# Exploring a minibinder for ATP synthase subunit delta

The target is ATP synthase subunit delta.

Target sequence: MAQAITLARPYARAAFELAQASGALAAWSQALAFAAVVAKDPRVAGLGNDPRVLTSQLVALHLPQGMGSDTPFAKFLGELAEHRRMALLPEVADLFETYKRESESQLLVKVTSAMALDAAQAEQLKTSLKRRFKREIELETQVDASLLGGVVIDTGSEVIDGSVRGRLARLSSALTA

Starting binder: MSRMEKAKKFLKELKKEKGLETMTNDEVMEFLGKEIKEGIKNPESKILFQDVNFLITLLEINQ

Backbone model:
Amino acid sequence: MAQAITLARPYARAAFELAQASGALAAWSQALAFAAVVAKDPRVAGLGNDPRVLTSQLVALHLPQGMGSDTPFAKFLGELAEHRRMALLPEVADLFETYKRESESQLLVKVTSAMALDAAQAEQLKTSLKRRFKREIELETQVDASLLGGVVIDTGSEVIDGSVRGRLARLSSALTA
Amino acid sequence: MSRMEKAKKFLKELKKEKGLETMTNDEVMEFLGKEIKEGIKNPESKILFQDVNFLITLLEINQ
């Protein structure tokens, strides 16, 4: 039965997005690893279902030493505690690490250009793609003069056609439609 | 001035001087295509056209 993973997935995605947006993936990874270890302790698991235990007490128990109760991670734990789902923390941590590992892998981007890109242009392209996709970028480049100008960018999941050929083709289609 | 600096300056001046600061990138490329078409005969103009098109694509990546 995979219901724990299914229930954990929305929380793990939310945690990852918060950590990524604040540039704190490493800090959240360590904090989740600690909280997951705490959540696995049988004495703590019993407390998670005890109606006499306050949400603030559950959060405090799962916080790493030195982390304040007013941090984004503490607020994330509060959401889990409020729904009595602290027991999902091991699954949340595992999924978070999967997302973090994927985000740290290079995204291979195929670039076809009408004229060879110089090093400065390649770096500008990497910077723009890194900003959009939030991943390190590896460019695989090739030249196709039939583009007439510009570049075609293929990320595997998305194609950005900034070529003159592509722009002219779209204009031609619009005029004949 | 570098190629990319030339391209950036050209695009900025075109949008500002023409009162077209709200032009979409497609509108700019259509205008430039007409203005630079004969410049394809000149290697310097071809390079400028390529670089402006590349710059517009960089801007589109983050829209």

All structures and binding outcomes here are computed predictions, with no affinity measurements behind them.

## 1. Binder positions 26 and 50

Q: What happens when the binder takes Asp26Glu in helix 2 and Gln50His in helix 3?

A: The candidate ranks higher than the start and becomes the current lead. Asp26 forms a salt bridge with target Arg167, while the longer Glu26 also reaches target Arg170. His50 keeps glutamine's contact with target Met115 and its hydrogen bond to the Gly150 backbone, and adds packing against Ala114 and Gly150. Either replacement could account for the gain.

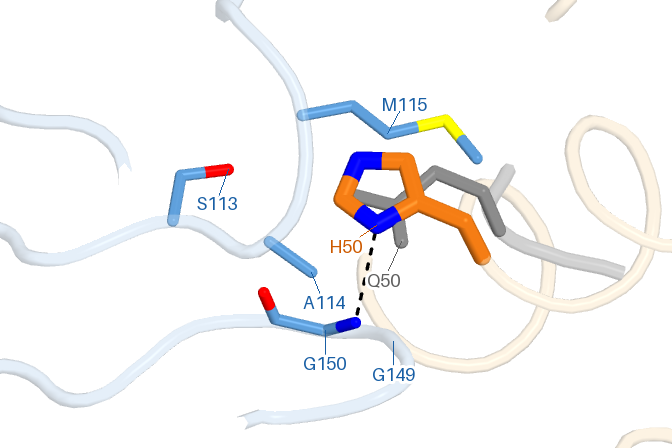
Gln50His near target Ala114, Met115 and Gly150, with the old side chain gray, the new one orange and target residues blue. In every panel, a dashed line is a polar contact in that particular model; the text counts only contacts that most of the models share.

## 2. Binder positions 50 and 54

Q: How do His50Phe and Phe54Tyr, both in helix 3, fare?

A: They score below the current lead. Phe50 touches more of the target, including Ser113, Leu117 and Val151, but loses the hydrogen bond to the Gly150 backbone. Tyr54 gains a bond to the backbone of target Gln121 and loses contact with Leu125. Its hydroxyl may suit this largely hydrophobic patch poorly.

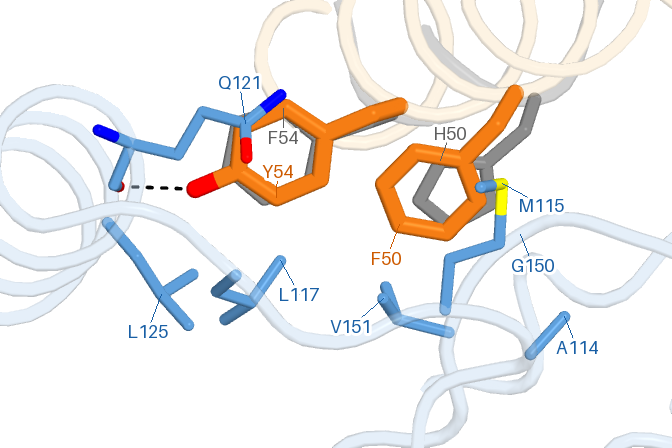
His50Phe and Phe54Tyr beside target Met115, Leu117, Gln121, Gly150 and Val151.

## 3. Binder positions 47 and 62

Q: What comes of Ile47Thr with Asn62Asp in helix 3?

A: The pair is predicted to be neutral, and neither replacement is kept. Thr47 rests against target Met115, as isoleucine does. Where Asn62 merely touches target Arg131, Asp62 forms a salt bridge with it and a hydrogen bond to Ser128. That gain may be small, or offset by the smaller, more polar threonine.

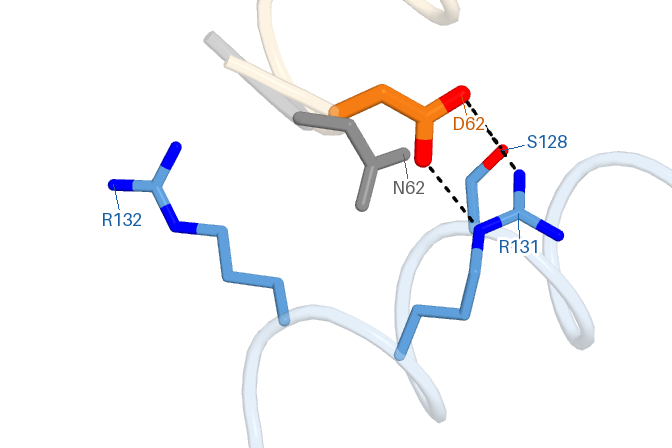
Asn62Asp with target Ser128, Arg131 and Arg132.

## 4. Binder positions 4 and 54

Q: What about Met4Tyr in helix 1 together with Phe54Trp?

A: This candidate ranks lower, and its placement on the target is uncertain. In the current lead, Met4 lies against target Gln121, and Phe54 sits among Leu117, Gln121, Leu125 and Val151. The bulkier replacements may crowd this shared region, but the model cannot show it.

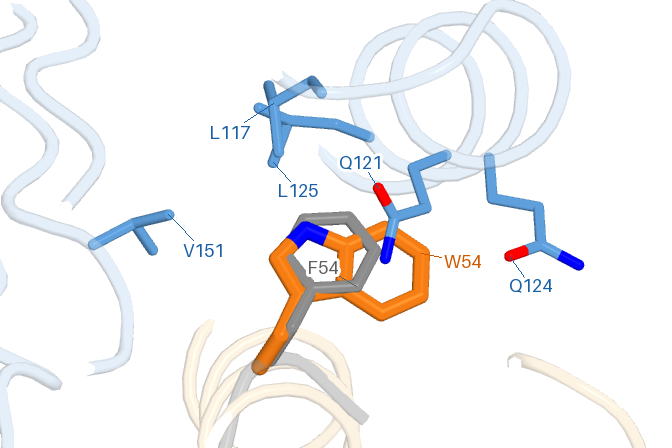
Phe54Trp amid target Leu117, Gln121, Leu125 and Val151.

## 5. Binder positions 4 and 58

Q: And if Met4Tyr is paired with Leu58His in helix 3?

A: The result is far inferior by the score, with no reliable binding geometry. Leu58 normally lies against Gln124 and Leu125 on a target helix, where a polar ring could be a poor substitute. Tyr4 may also share the blame.

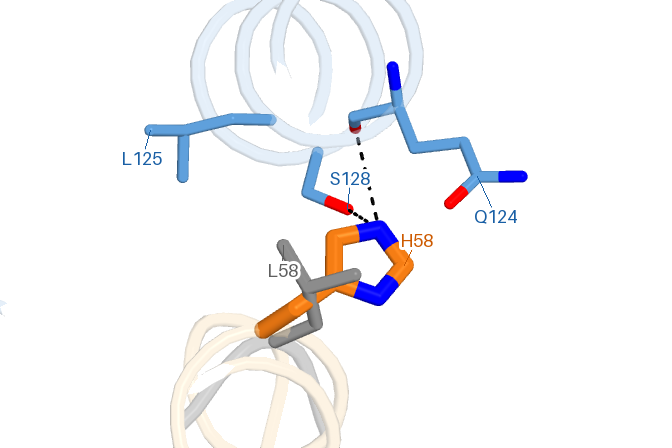
Leu58His next to target Gln124, Leu125 and Ser128.

## 6. Binder positions 33 and 58

Q: How does the binder respond to Gly33Phe in helix 2 and Leu58Lys?

A: These replacements are predicted to diminish binding sharply, and the complex cannot be modelled with confidence. Gly33 only grazes target Leu168, but that need not mean there is room for a ring. Lys58, meanwhile, would put a charge where leucine meets the nonpolar target Leu125.

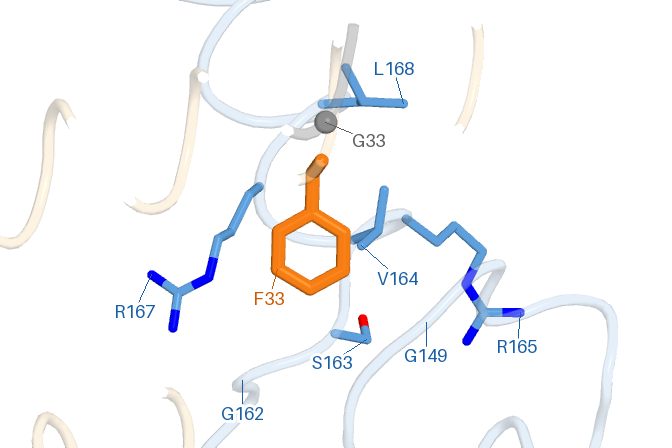
Gly33Phe laid onto the earlier design's pose, near target Val164, Arg167 and Leu168.

## 7. Binder positions 53 and 62

Q: What does Asn53Ile in helix 3 do alongside Asn62Asp?

A: The combination is predicted to be beneficial and becomes the current lead. Asn53 touches target Gly150 and hydrogen-bonds to Arg167; Ile53 instead packs against Gly149 and the hydrophobic Val164. Asp62 again engages target Ser128 and Arg131. The neutral result of candidate 3 hints that isoleucine matters more, though neither replacement is tested alone.

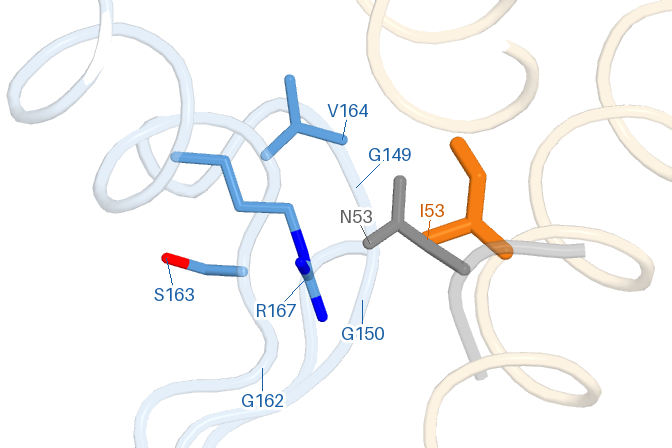
Asn53Ile among target Gly149, Gly150, Val164 and Arg167.

## 8. Binder positions 8 and 29

Q: Where do Lys8Arg in helix 1 and Met29Ser in helix 2 leave the design?

A: It ranks far higher, and both replacements enter the current lead. Lys8 has no lasting target contact, whereas Arg8 hydrogen-bonds to target Gln124. Ser29 touches target Arg167, as methionine does, with much less bulk. That may let helix 2 settle closer, since binder Lys34 and Lys37 now meet target Leu168, but the credit cannot be divided.

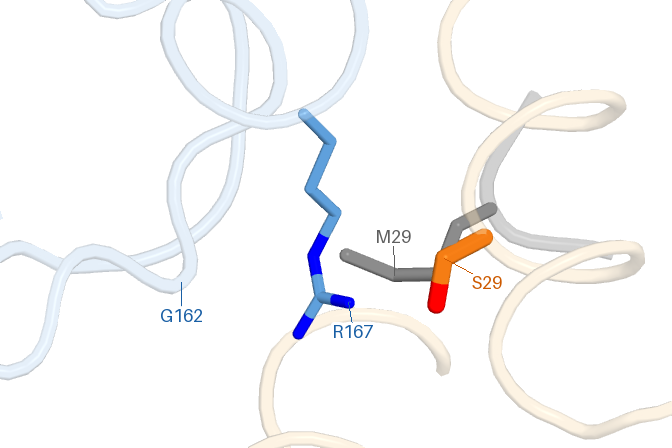
Met29Ser beside target Gly162 and Arg167.

## 9. Binder positions 37 and 56

Q: What follows from Lys37Ile in helix 2 and Ile56Glu in helix 3?

A: The candidate scores far below the current lead. Lys37 spans target Leu148 and Leu168, while the shorter isoleucine keeps only Leu168. Ile56 hardly meets target Arg167; Glu56 forms a salt bridge with it, but binder Glu26 loses its own. The added acid may simply compete for an occupied partner.

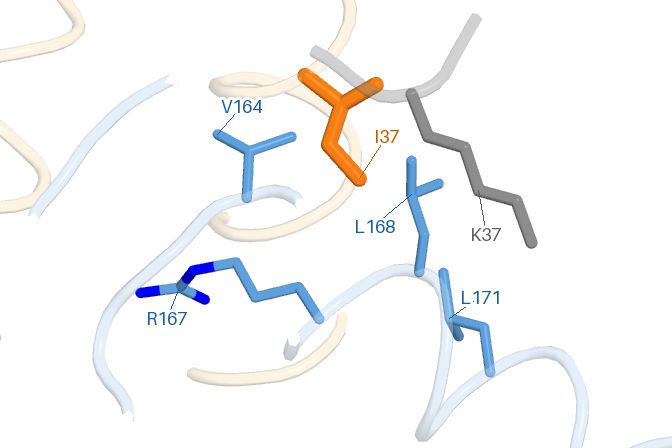
Lys37Ile near target Val164, Leu168 and Leu171, with the old binder laid onto the new pose.

## 10. Binder positions 54 and 62

Q: What is the effect of Phe54Lys with Asp62Asn?

A: It is predicted to be strongly deleterious, and no dependable pose emerges. Lysine would bring a charge to the ring's site by target Leu117 and Val151, while asparagine cannot keep the salt bridge to target Arg131. Earlier designs dock with Asn62, making Lys54 the likelier cause.

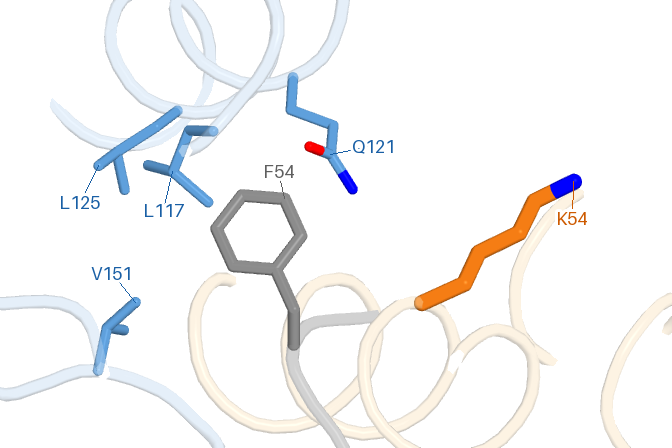
Phe54Lys laid onto the earlier design's pose, among target Leu117, Gln121, Leu125 and Val151.

## 11. Binder positions 34 and 51

Q: How does Lys34Trp in helix 2 combine with Asp51Gln in helix 3?

A: This candidate ranks far lower. Trp34 touches target Leu168 just as lysine does, while Gln51 loses aspartate's hydrogen bond to target Gln121. Binder Arg3, Met4 and Arg8 also lose contacts with target Gln121 or Gln124, suggesting that Asp51 may help organize this polar cluster.

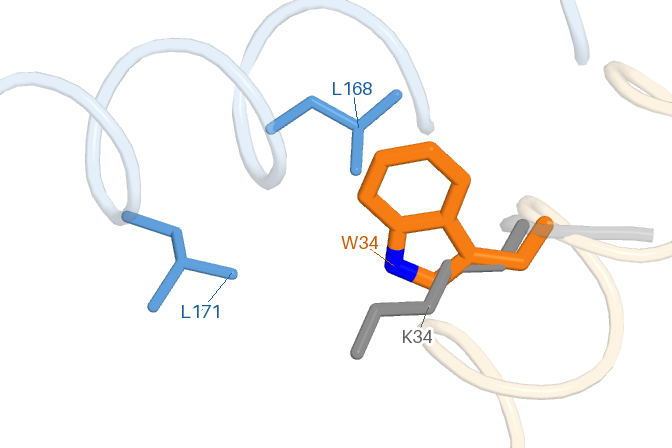
Lys34Trp by target Leu168 and Leu171.

## 12. Binder positions 29 and 60

Q: What happens with Ser29Trp and, in helix 3, Glu60Tyr?

A: The pair is far inferior by the score. Trp29 adds target Gly162 to serine's contact with Arg167, and Tyr60 trades glutamate's salt bridge with Arg167 for packing on target Ile160. Helix 2 loses contacts with target Leu148, Leu168 and Leu171, perhaps because tryptophan shifts it. A new bridge from binder Glu30 to Arg167 does not rescue the candidate.

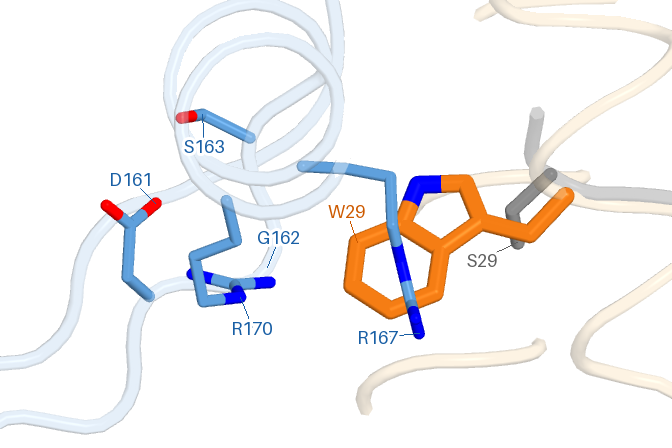
Ser29Trp near target Gly162, Arg167 and Arg170.

## 13. Binder positions 4 and 61

Q: What do Met4Ile and Ile61Pro, near opposite ends of the binder, produce?

A: They score far below the current lead, leaving the pose unresolved. Met4 normally touches target Gln121 and Gln124, and Ile61 nestles against Ser128, Leu129 and Arg132. Proline lacks the backbone NH that a helix uses for hydrogen bonding, so it plausibly distorts the end of helix 3. Ile4 may contribute too.

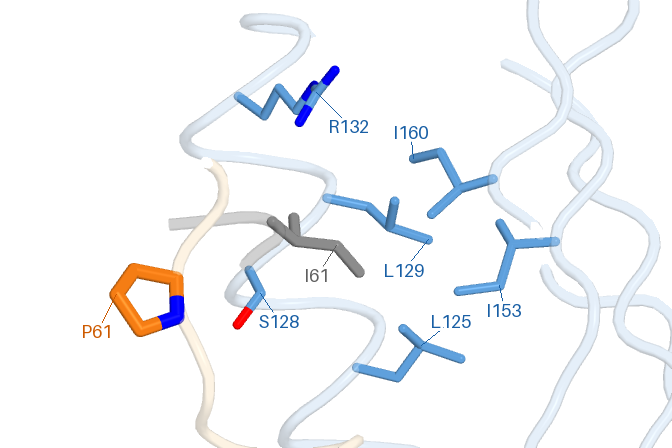
Ile61Pro laid onto the earlier design's pose, facing target Ser128, Leu129 and Arg132.

## 14. Binder positions 26 and 54

Q: How does Glu26Met fare with Phe54Tyr?

A: Together they are predicted to diminish binding. Met26 still touches target Arg167 but cannot form glutamate's salt bridge. Tyr54 keeps the ring's contacts with target Leu117, Gln121 and Val151 and bonds to the Gln121 backbone. As in candidate 2, that extra bond comes with no overall gain.

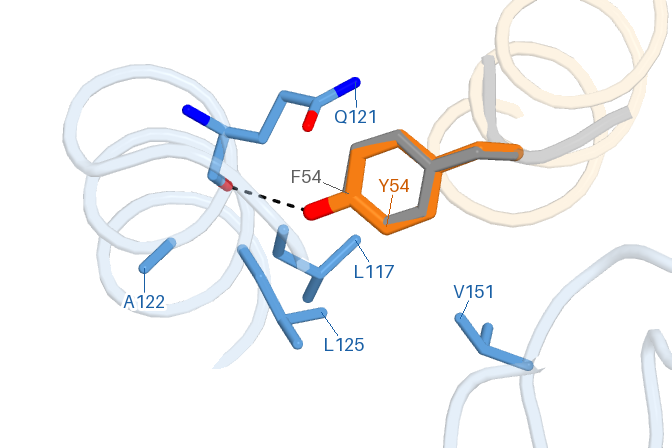
Phe54Tyr among target Leu117, Gln121, Leu125 and Val151.

## 15. Binder positions 33 and 37

Q: What about Gly33Val and Lys37Trp, one turn apart in helix 2?

A: The predicted effect is strongly deleterious. Val33 presses on target Val164, Arg167 and Leu168, where glycine only brushes the surface. Trp37 keeps target Leu168 but loses Leu148, and binder Glu30, Lys34 and Ile36 lose contacts too. The added bulk may keep this helix from seating properly.

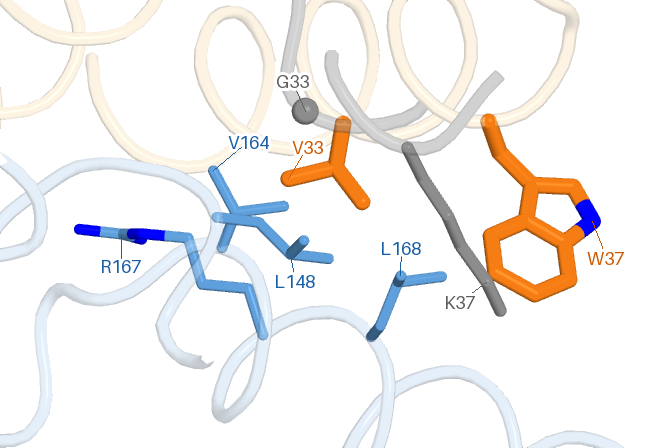
Gly33Val and Lys37Trp beside target Leu148, Val164, Arg167 and Leu168.

## 16. Binder positions 29 and 54

Q: Where does a candidate with Ser29Asn and Phe54Ser stand?

A: It ranks far lower and has no trustworthy pose. Ser54 removes the ring that covers target Leu117 and Val151, probably leaving that patch unfilled. Asn29 adds a little bulk beside target Arg167, with an effect that cannot be separated.

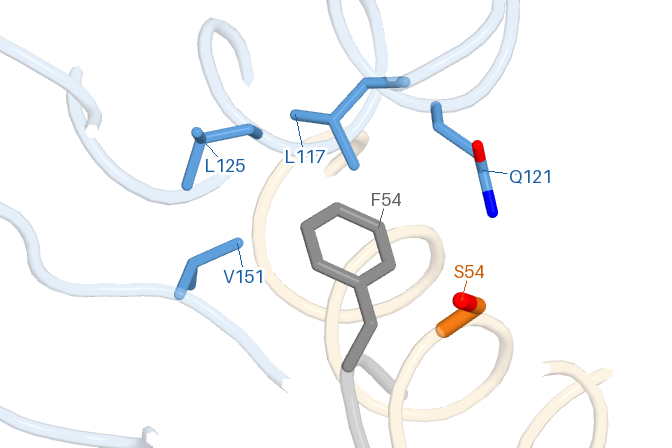
Phe54Ser laid onto the earlier design's pose, near target Leu117, Gln121 and Val151.

## 17. Binder positions 8 and 26

Q: What if Arg8Lys and Glu26Asp restore two starting residues?

A: The candidate scores below the current lead. Lys8 only skims target Gln124, losing arginine's hydrogen bond. Asp26 keeps the salt bridge to target Arg167, although binder Thr57 loses its bond to that residue. Both charges are preserved, so reach and shape probably matter.

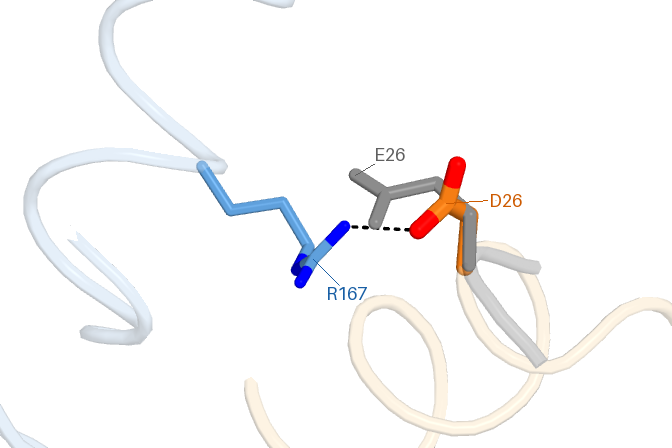
Glu26Asp opposite target Arg167.

## 18. Binder positions 3 and 60

Q: How do Arg3Lys in helix 1 and Glu60Asp compare?

A: They are inferior by the score. Lys3 exchanges arginine's hydrogen bond to target Gln121 for a salt bridge with Asp118, while Asp60 keeps the bridge to target Arg167. Binder Arg8, Glu30 and Ile36 lose contacts elsewhere, so the local pairings alone do not explain the drop.

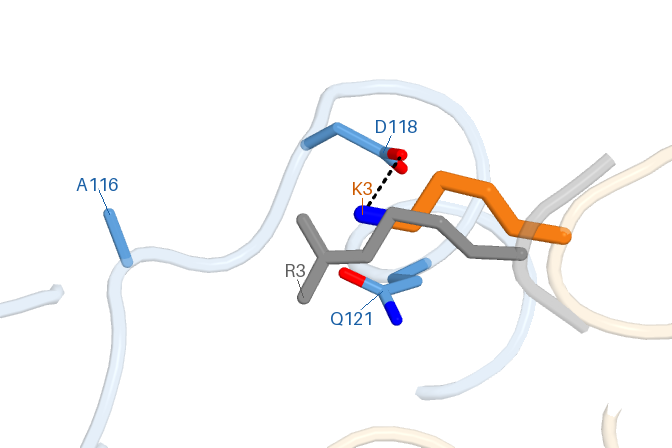
Arg3Lys near target Ala116, Asp118 and Gln121.

## What this target wants from a binder

The best design is candidate 8, which ranks far higher than the start and has a confidently predicted interface. It carries Lys8Arg, Asp26Glu, Met29Ser, Gln50His, Asn53Ile and Asn62Asp.

Final binder: MSRMEKARKFLKELKKEKGLETMTNEEVSEFLGKEIKEGIKNPESKILFHDVIFLITLLEIDQ

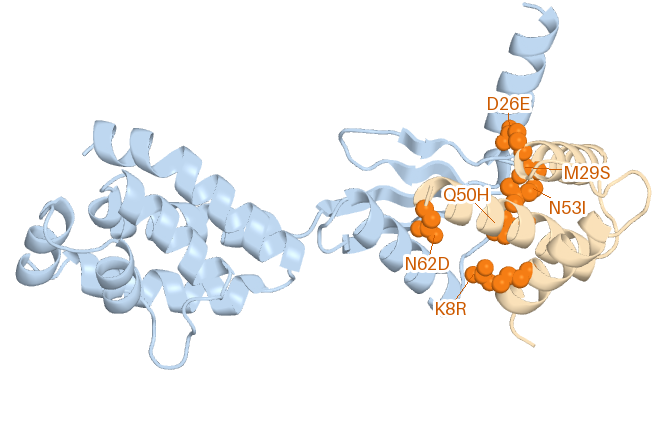
The whole final complex, with the target pale blue, the binder pale orange and side chains that differ from the start as orange spheres.

The predictions favor a hydrophobic face on binder helix 3: Phe54 against target Leu117 and Val151, Leu58 against Leu125, and Ile61 against Leu129. Ile53 arrives with a gain but has no steady contact in the final model.

Around that core, they favor well-placed polar groups. Binder Glu26 and Glu60 pair with target Arg167, and Asp62 with Arg131. Binder Arg3 and Asp51 hydrogen-bond to target Gln121, Arg8 to Gln124, and His50 to the Gly150 backbone. Helix 2 appears to suit small residues at 29 and 33, with long, flexible lysines at 34 and 37 lying against target Leu168.

The predictions argue against replacing Phe54, putting polar groups at 58 or proline at 61, adding bulk to helix 2, and placing another acid at 56. Since replacements come in pairs, each preference is an inference, but added contacts alone clearly do not guarantee a higher rank.